# Nanobody substitutions against a nitrite reductase small subunit

The nanobody covers a surface made mostly of loops, with short stretches of strand and helix, on the small subunit of nitrite reductase (NADH) from Actinomycetota. The patch mixes aromatic and aliphatic side chains with polar and charged ones. Every structure and outcome here is computed, and none is measured.

Target sequence: MTRWTVVCRYDDLIPERGVAALVDGEAVAVFRTHDGVLHALSNTDPFSEASVLSRGIVGDRDGAPTVASPIYKQRFDLRTGTCLDDPDVAVARYPVRVTDGIVEVGGA

Starting nanobody: QLQLVESGGGLVQAGGSMRLSCAASGSILDGPVGWHRQAPGKQRELVAAIDSGLILEDDSVKGRFTISRDNTKNTVYLQMNSLKVEDTAVYYCARPREGNGRLLYWGQGTQVTVSS

Here is the predicted structure of the unmutated complex.
Amino acid sequence: MTRWTVVCRYDDLIPERGVAALVDGEAVAVFRTHDGVLHALSNTDPFSEASVLSRGIVGDRDGAPTVASPIYKQRFDLRTGTCLDDPDVAVARYPVRVTDGIVEVGGA
Amino acid sequence: QLQLVESGGGLVQAGGSMRLSCAASGSILDGPVGWHRQAPGKQRELVAAIDSGLILEDDSVKGRFTISRDNTKNTVYLQMNSLKVEDTAVYYCARPREGNGRLLYWGQGTQVTVSS
């Protein structure tokens, strides 16, 4: 059973930027890409062990959306959570939805 | 090839100040550098990081610790002011390996002990 946590209004999200939210005690980064699609990943950067991915730089790799950690710059695929710089590393993905203009993130 | 050496640690009273240095040998210390710490029985945590003048600081040290880089000395510093007993830890500097940054280079660490 998925518990949904309200994060913010969709229109408050800045394209190509992330925000951090607590979802059932876990820090989650929510991103809105330029095409309006939402992605949610663990906010914890496994390389620095810091809760910082929401402050990362959004980019792309061959059309796939990415975020680069602000600490050591490792890149993560926003759709899969997979690290582009180390195939053995990934961050957790979270379900994300918009209901009546409100962004919600599902628990693990 | 690249080696990072931390220095400047030691014993200090609460409320005091201390400056840590992270020096590199074998290559220029350019690009992202972070200071981390590990207190007894706790996981290692980021304290502060610097990349091209952009600075990130953990909230627990904001306003008390300052990271800086001196390119003429190939050194990154962590100035620690208003030290608290909770700041007691081994402090490490780290930076990405050249290339994709898959691995970090870590120093051996320097002990900081803050007494009440």
């Amino acid at each position: 059973m998925t518990r949904w946590t309200v994060v913010c209004r969709y229109d408050d999200l800045i394209p190509e930027r992330g925000v951090a939210a607590l979802v059932d005690g876990e820090a989650v980064a929510v991103f809105r890409t330029h095409d309006g699609v939402l992605h949610a990943l663990s906010n914890t950067d496994p390389f620095s062990e810091a809760s910082v991915l929401s402050r990362g730089i959004v980019g792309d790799r061959d059309g796939a959306p990415t975020v680069a950690s602000p600490i050591y710059k490792q890149r993560f695929d926003l759709r899969t959570g997979t690290c582009l710089d180390d195939p053995d590393v990934a961050v957790a993905r979270y379900p994300v939805r918009v209901t009546d203009g409100i962004v919600e993130v599902g628990g693990a | 090839q690249l080696q990072l050496v931390e220095s400047g640690g030691g014993l200090v009273q609460a409320g005091g100040s201390m400056r840590l240095s992270c020096a590199a040998s074998g290559s220029i210390l350019d690009g992202p550098v972070g200071w981390h710490r590990q207190a007894p029985g706790k996981q290692r945590e980021l304290v502060a990081a610097i990349d091209s003048g952009l600075i990130l600081e953990d909230d627990s040290v904001k306003g008390r610790f300052t990271i800086s880089r001196d390119n003429t000395k190939n050194t990154v510093y962590l100035q620690m002011n208003s030290l608290k007993v909770e700041d007691t830890a081994v402090y490490y500097c780290a930076r990405p390996r050249e290339g994709n940054g898959r691995l970090l280079y870590w120093g051996q660490g320097t002990q900081v002990t803050v007494s009440s």

The patch includes target residues F47 to A50, I71 to Q74, and D85. Numbering is sequential along each chain and follows no antibody scheme. Each variant is built on the parent sequence, the best design so far, which changes only where stated.

## V33A and N100G

Binder V33 in CDR1 grazes target Y72, and binder N100 in CDR3 grazes target D85. With both substitutions, the variant is predicted to match the parent sequence, and neither is kept.

The smaller residues make the same marginal contacts, which suggests the old side chains contribute little. Binder G101 loses its backbone hydrogen bond to target Q74 at no evident net cost.

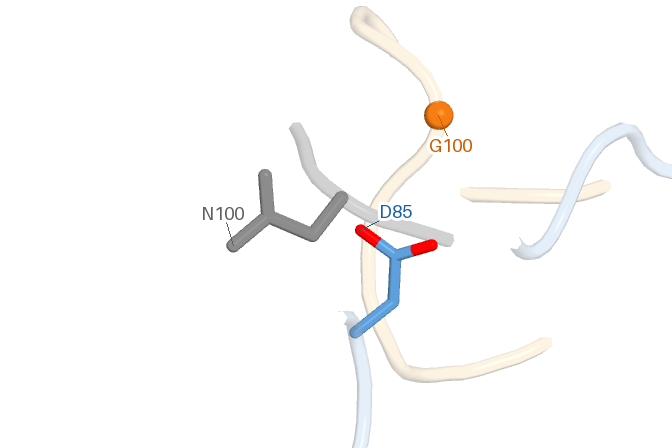
N100G beside target D85, with the old side chain gray, the new residue orange and the target blue. Each close-up shows one of several predicted models, with close polar atoms joined by dashes; the description keeps to bonds found in a majority of the models.

## D51Y and R102H

Binder D51 in CDR2 forms a salt bridge with target K73, while binder R102 in CDR3 lies against target D85 and hydrogen bonds to its backbone. If tested, this pair is expected to come out behind the parent sequence.

The variant cannot be placed reliably. Losing charges complementary to the target is a plausible cause, but the two effects cannot be separated.

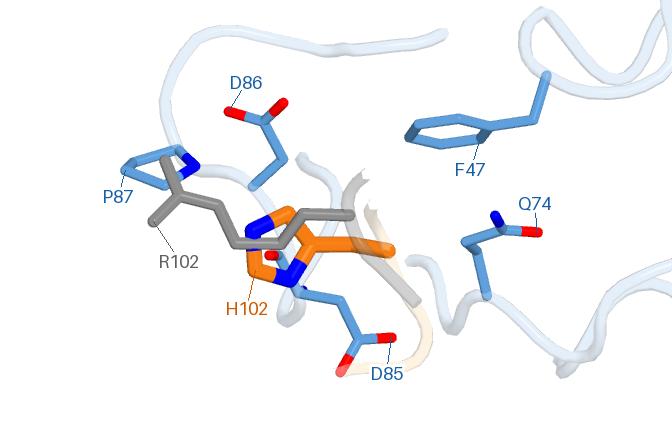
R102H with target F47, Q74, D85, D86 and P87.

## L104G

Binder L104 in CDR3 rests against target Y72. Glycine here is predicted to make the nanobody a weaker binder than the parent sequence.

No dependable pose emerges. Removing the side chain probably takes hydrophobic cover off the tyrosine ring and may loosen the loop.

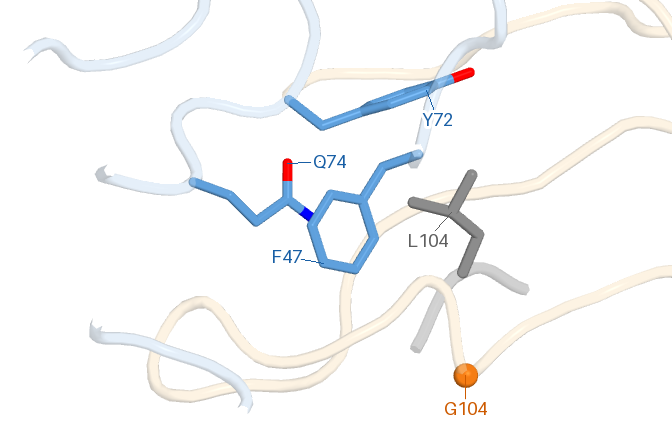
L104G with target F47, Y72 and Q74.

## L54E and P96A

Binder L54 in CDR2 has no steady target contact, and binder P96 in CDR3 sits against target Y72. In the parent sequence, these substitutions seem favorable to predicted binding, and both carry forward.

A96 still meets Y72, and E54 has no steady partner in this model. Binder R102 gains contact with target K73 and Q74, and takes over the backbone hydrogen bond to Q74 from binder G101. Removing proline may let CDR3 settle differently, or the added negative charge may suit K73.

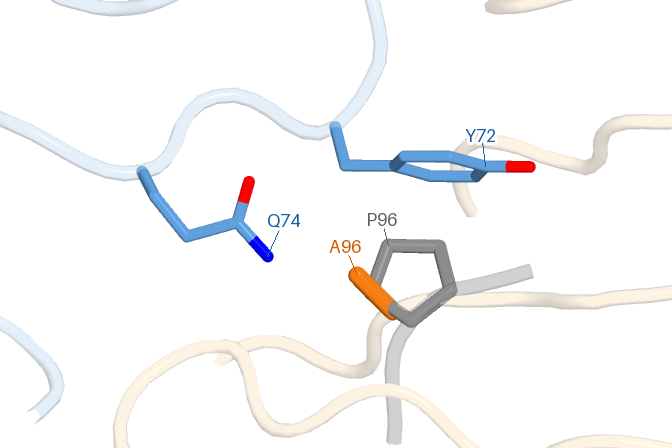
P96A with target Y72 and Q74.

## L104I

Binder L104 now touches both F47 and Y72 of the target. With isoleucine in its place, the variant is predicted to underperform the parent sequence.

Its placement is uncertain. Isoleucine is as large as leucine but branches nearer the backbone, so this site appears to select for shape as well as hydrophobicity.

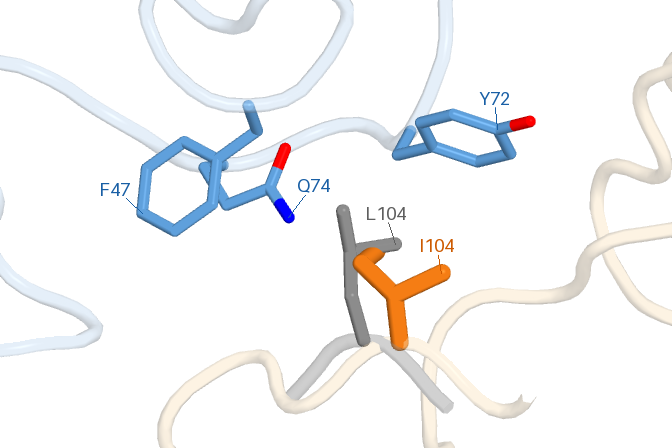
L104I with target F47, Y72 and Q74.

## G101R and L104E

Binder G101 brushes target D85, and binder L104 lies against target F47 and Y72. This pair is expected to finish far behind the parent sequence.

The modelled complex is too uncertain to show new contacts. A carboxylate is probably costly to bury against aromatic rings, and arginine may crowd the loop.

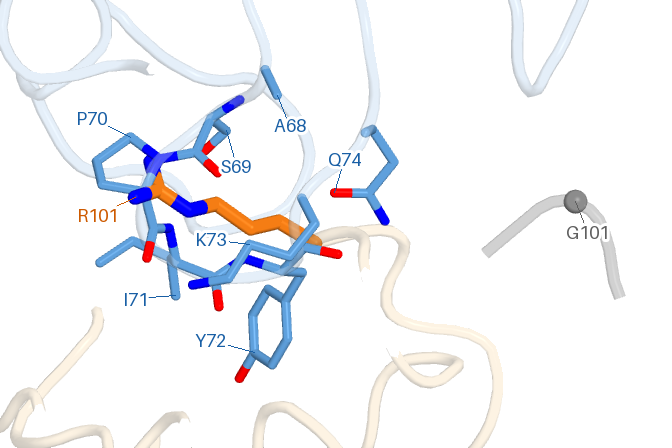
G101R laid onto the parent's pose, with target A68 through Q74.

## D51E

Binder D51 presses against target K73 and forms a salt bridge with it. Lengthening it to glutamate is predicted to leave the binder less potent than the parent sequence.

E51 keeps the salt bridge but loses the close packing, while binder P32 gains contact with target I71. Since the charge is unchanged, the shorter reach of aspartate likely fits better.

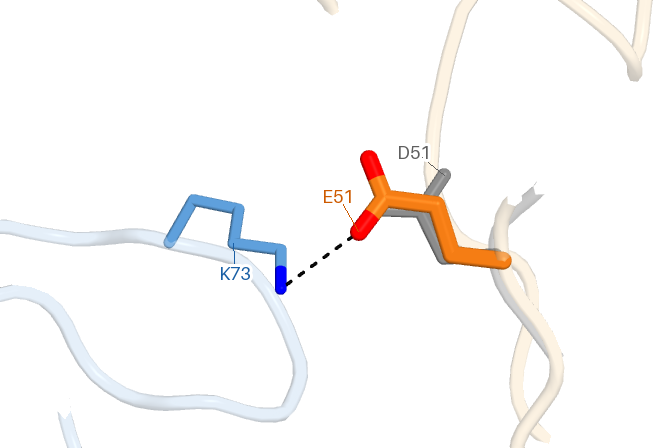
D51E beside target K73.

## V33A and L104F

Binder V33 grazes target Y72, and binder L104 contacts target F47 and Y72. Placed in the parent sequence, the pair appears strongly favorable to predicted binding, and both substitutions carry forward.

A33 remains marginal, and F104 meets the same aromatic residues. Hydrogen bonds form from binder H36 to target E49 and from the binder G101 backbone to target Q74. Binder G34 loses a backbone hydrogen bond to Y72, and binder L46 and A96 lose their packing against target A50 and Y72, respectively. A broad ring plausibly suits the aromatic patch, although no variant isolates L104F.

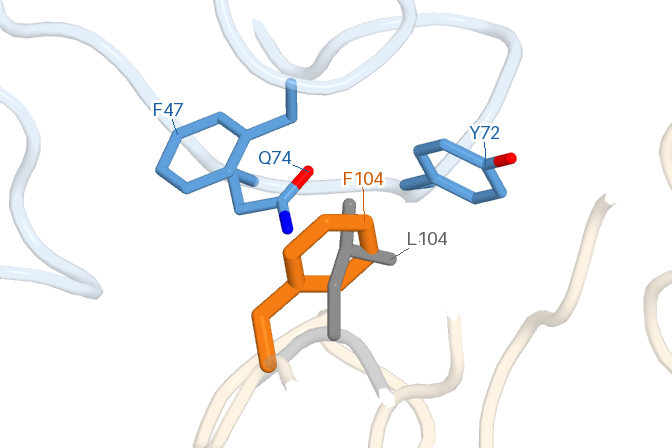
L104F with target F47, Y72 and Q74.

## N100G and R102G

Binder N100 skims target Y72 through R75 and D85, while binder R102 rests on D85. With glycine at both positions, the predicted standing is far below the parent sequence.

G100 has no steady contact, and G102 leaves D85 and replaces G101 in the backbone hydrogen bond to target Q74. Binder P32 gains contact with target K73, and binder A94 with target Y72. Lost side-chain contacts and a more flexible CDR3 may outweigh these gains.

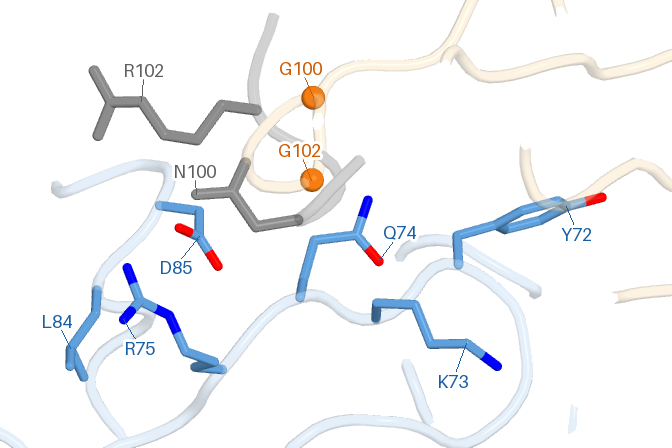
R102G and N100G with target Y72 through R75, L84 and D85.

## P32L and F104L

Binder P32 in CDR1 lies against target Y72, and binder F104 against target F47 and Y72. If tested, the double leucine variant is expected to trail the parent sequence by a wide margin.

No reliable binding geometry is found. Both substitutions alter residues around Y72, so either could disturb the fit to that ring.

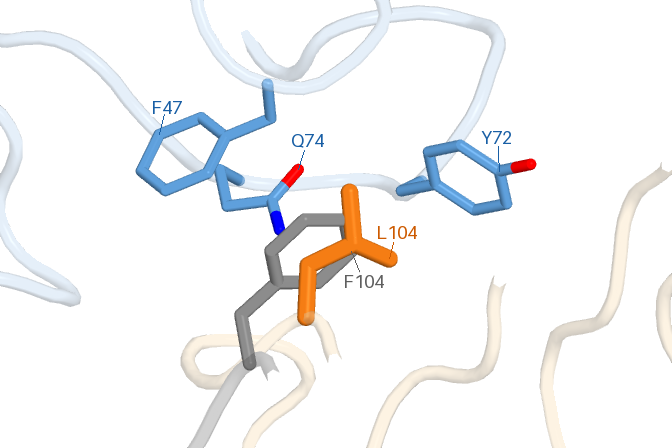
F104L with target F47, Y72 and Q74.

## G101S and F104L

Binder G101 makes a backbone hydrogen bond to target Q74, and binder F104 covers target F47 and Y72. These substitutions are predicted to render the binder much less potent than the parent sequence.

S101 hydrogen bonds to the backbone of target Y72 and K73 and lies against Q74, while L104 keeps Y72 but loses F47. The new polar contacts apparently do not make up for reduced aromatic packing, though serine may carry its own cost.

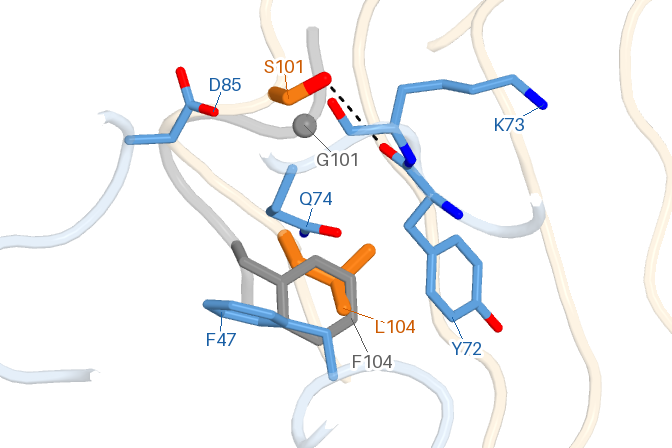
G101S and F104L with target F47, Y72, K73, Q74 and D85.

## L56Y

Binder L56 in CDR2 sits against target I71. Tyrosine at this position of the parent sequence seems favorable to modelled binding, and it carries forward.

Y56 keeps the I71 contact, and binder L46 regains its contact with target A50. The flat ring may cover the isoleucine more fully than leucine does.

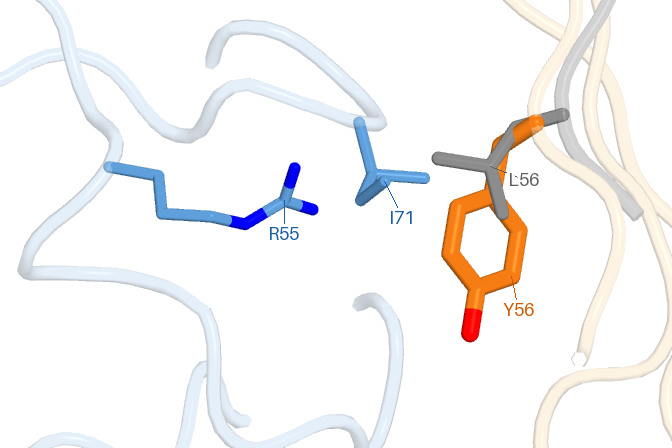
L56Y with target R55 and I71.

## G34N and Y56S

Binder G34 in CDR1 lightly touches target Y72, and binder Y56 rests on target I71. This substitution set is predicted to underperform the parent sequence by a large margin.

The variant has no trustworthy pose. Serine probably gives up hydrophobic contact with I71, and asparagine may not fit where glycine approaches Y72.

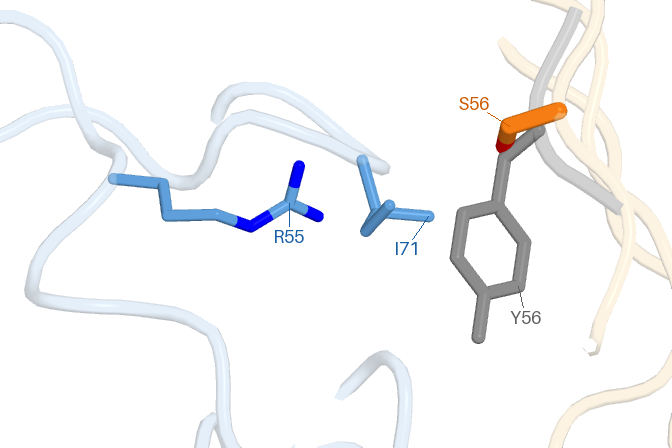
Y56S laid onto the parent's pose, with target R55 and I71.

## P32F and A33Y

Binder P32 contacts target Y72, which binder A33 only grazes. With aromatic residues at both positions, the variant is expected to come out far behind the parent sequence.

Its contacts cannot be assigned with confidence. Adjacent large rings may crowd Y72 or reshape CDR1.

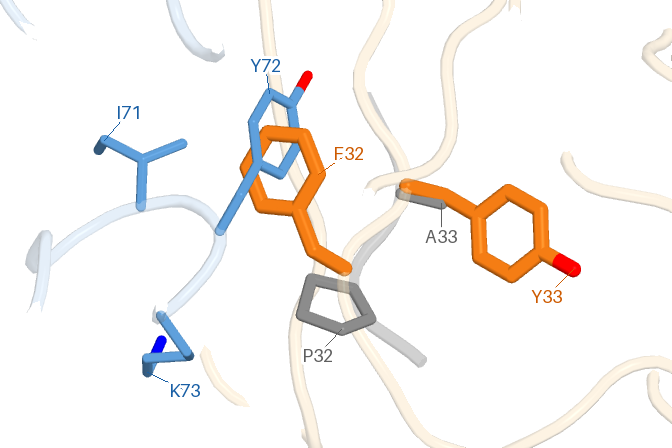
P32F and A33Y laid onto the parent's pose, with target I71, Y72 and K73.

## G101K and F104L

Binder G101 hydrogen bonds through its backbone to target Q74, and binder F104 meets target F47 and Y72. The pair is predicted to weaken binding relative to the parent sequence.

K101 only brushes target R75 and D85, while L104 retains both aromatic partners. Binder H36 gains packing against Y72, and binder R102 gains contact with target K73 and a backbone hydrogen bond to Q74. A salt bridge that binder E54 makes with K73 in the parent disappears. That loss or the smaller side chain at 104 could explain the decline.

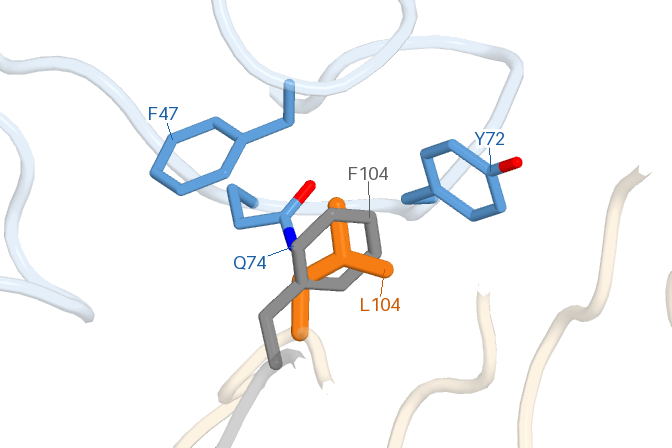
F104L beside target F47, Y72 and Q74.

## R102F

Binder R102 lies against target D85. Phenylalanine here, placed in the parent sequence, appears unfavorable to predicted binding.

F102 contacts target Q74 and D85, and binder H36 and A94 gain packing against target Y72. However, binder E54 loses its salt bridge to target K73, and binder G101 its hydrogen bond to Q74. The extra packing probably cannot offset these losses and the removal of a positive charge near D85.

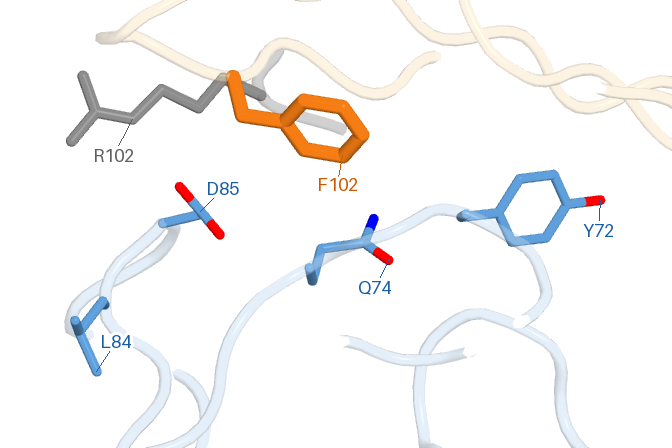
R102F with target Y72, Q74, L84 and D85.

## The resulting design and what the target favors

The best design is the L56Y variant, which carries V33A, L54E, L56Y, P96A and L104F. It is predicted to bind far better than the starting nanobody, and its interface is modelled with confidence.

Final sequence: QLQLVESGGGLVQAGGSMRLSCAASGSILDGPAGWHRQAPGKQRELVAAIDSGEIYEDDSVKGRFTISRDNTKNTVYLQMNSLKVEDTAVYYCARAREGNGRLFYWGQGTQVTVSS

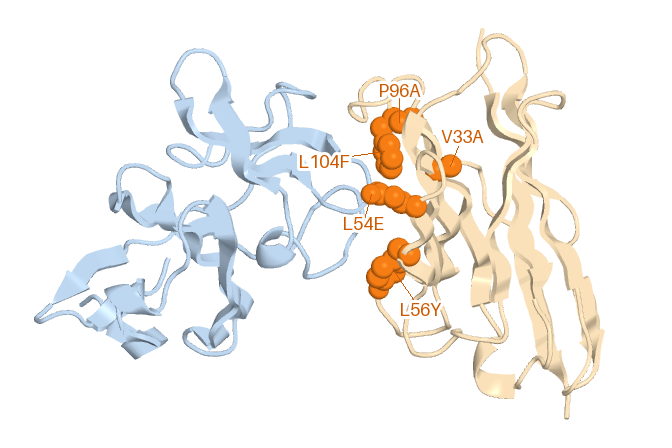
The whole final complex, with the target pale blue, the binder pale orange and the side chains that differ from the start as orange spheres.

The predictions favor a binder that surrounds target Y72 and covers the hydrophobic residues near it. Binder F104 spans target F47 and Y72, binder P32 lies against Y72, and binder Y56 covers target I71. Framework residues H36, R44, L46 and W106, which no variant changes, contact target S48 to A50, with H36 also hydrogen bonding to Y72.

Around this core, the predictions favor complementary charge: a short aspartate at binder position 51, joined by E54, facing target K73, and arginine at 102 beside target D85. Glycine at 101 reaches target Q74 through its backbone.

They disfavor glycine or isoleucine at binder position 104, a longer acid at 51 and phenylalanine at 102. On the less direct evidence of paired substitutions, they also disfavor added bulk at 32 to 34, side chains at 101, extra glycines at 100 and 102 together, serine at 56, and glutamate or a return to leucine at 104.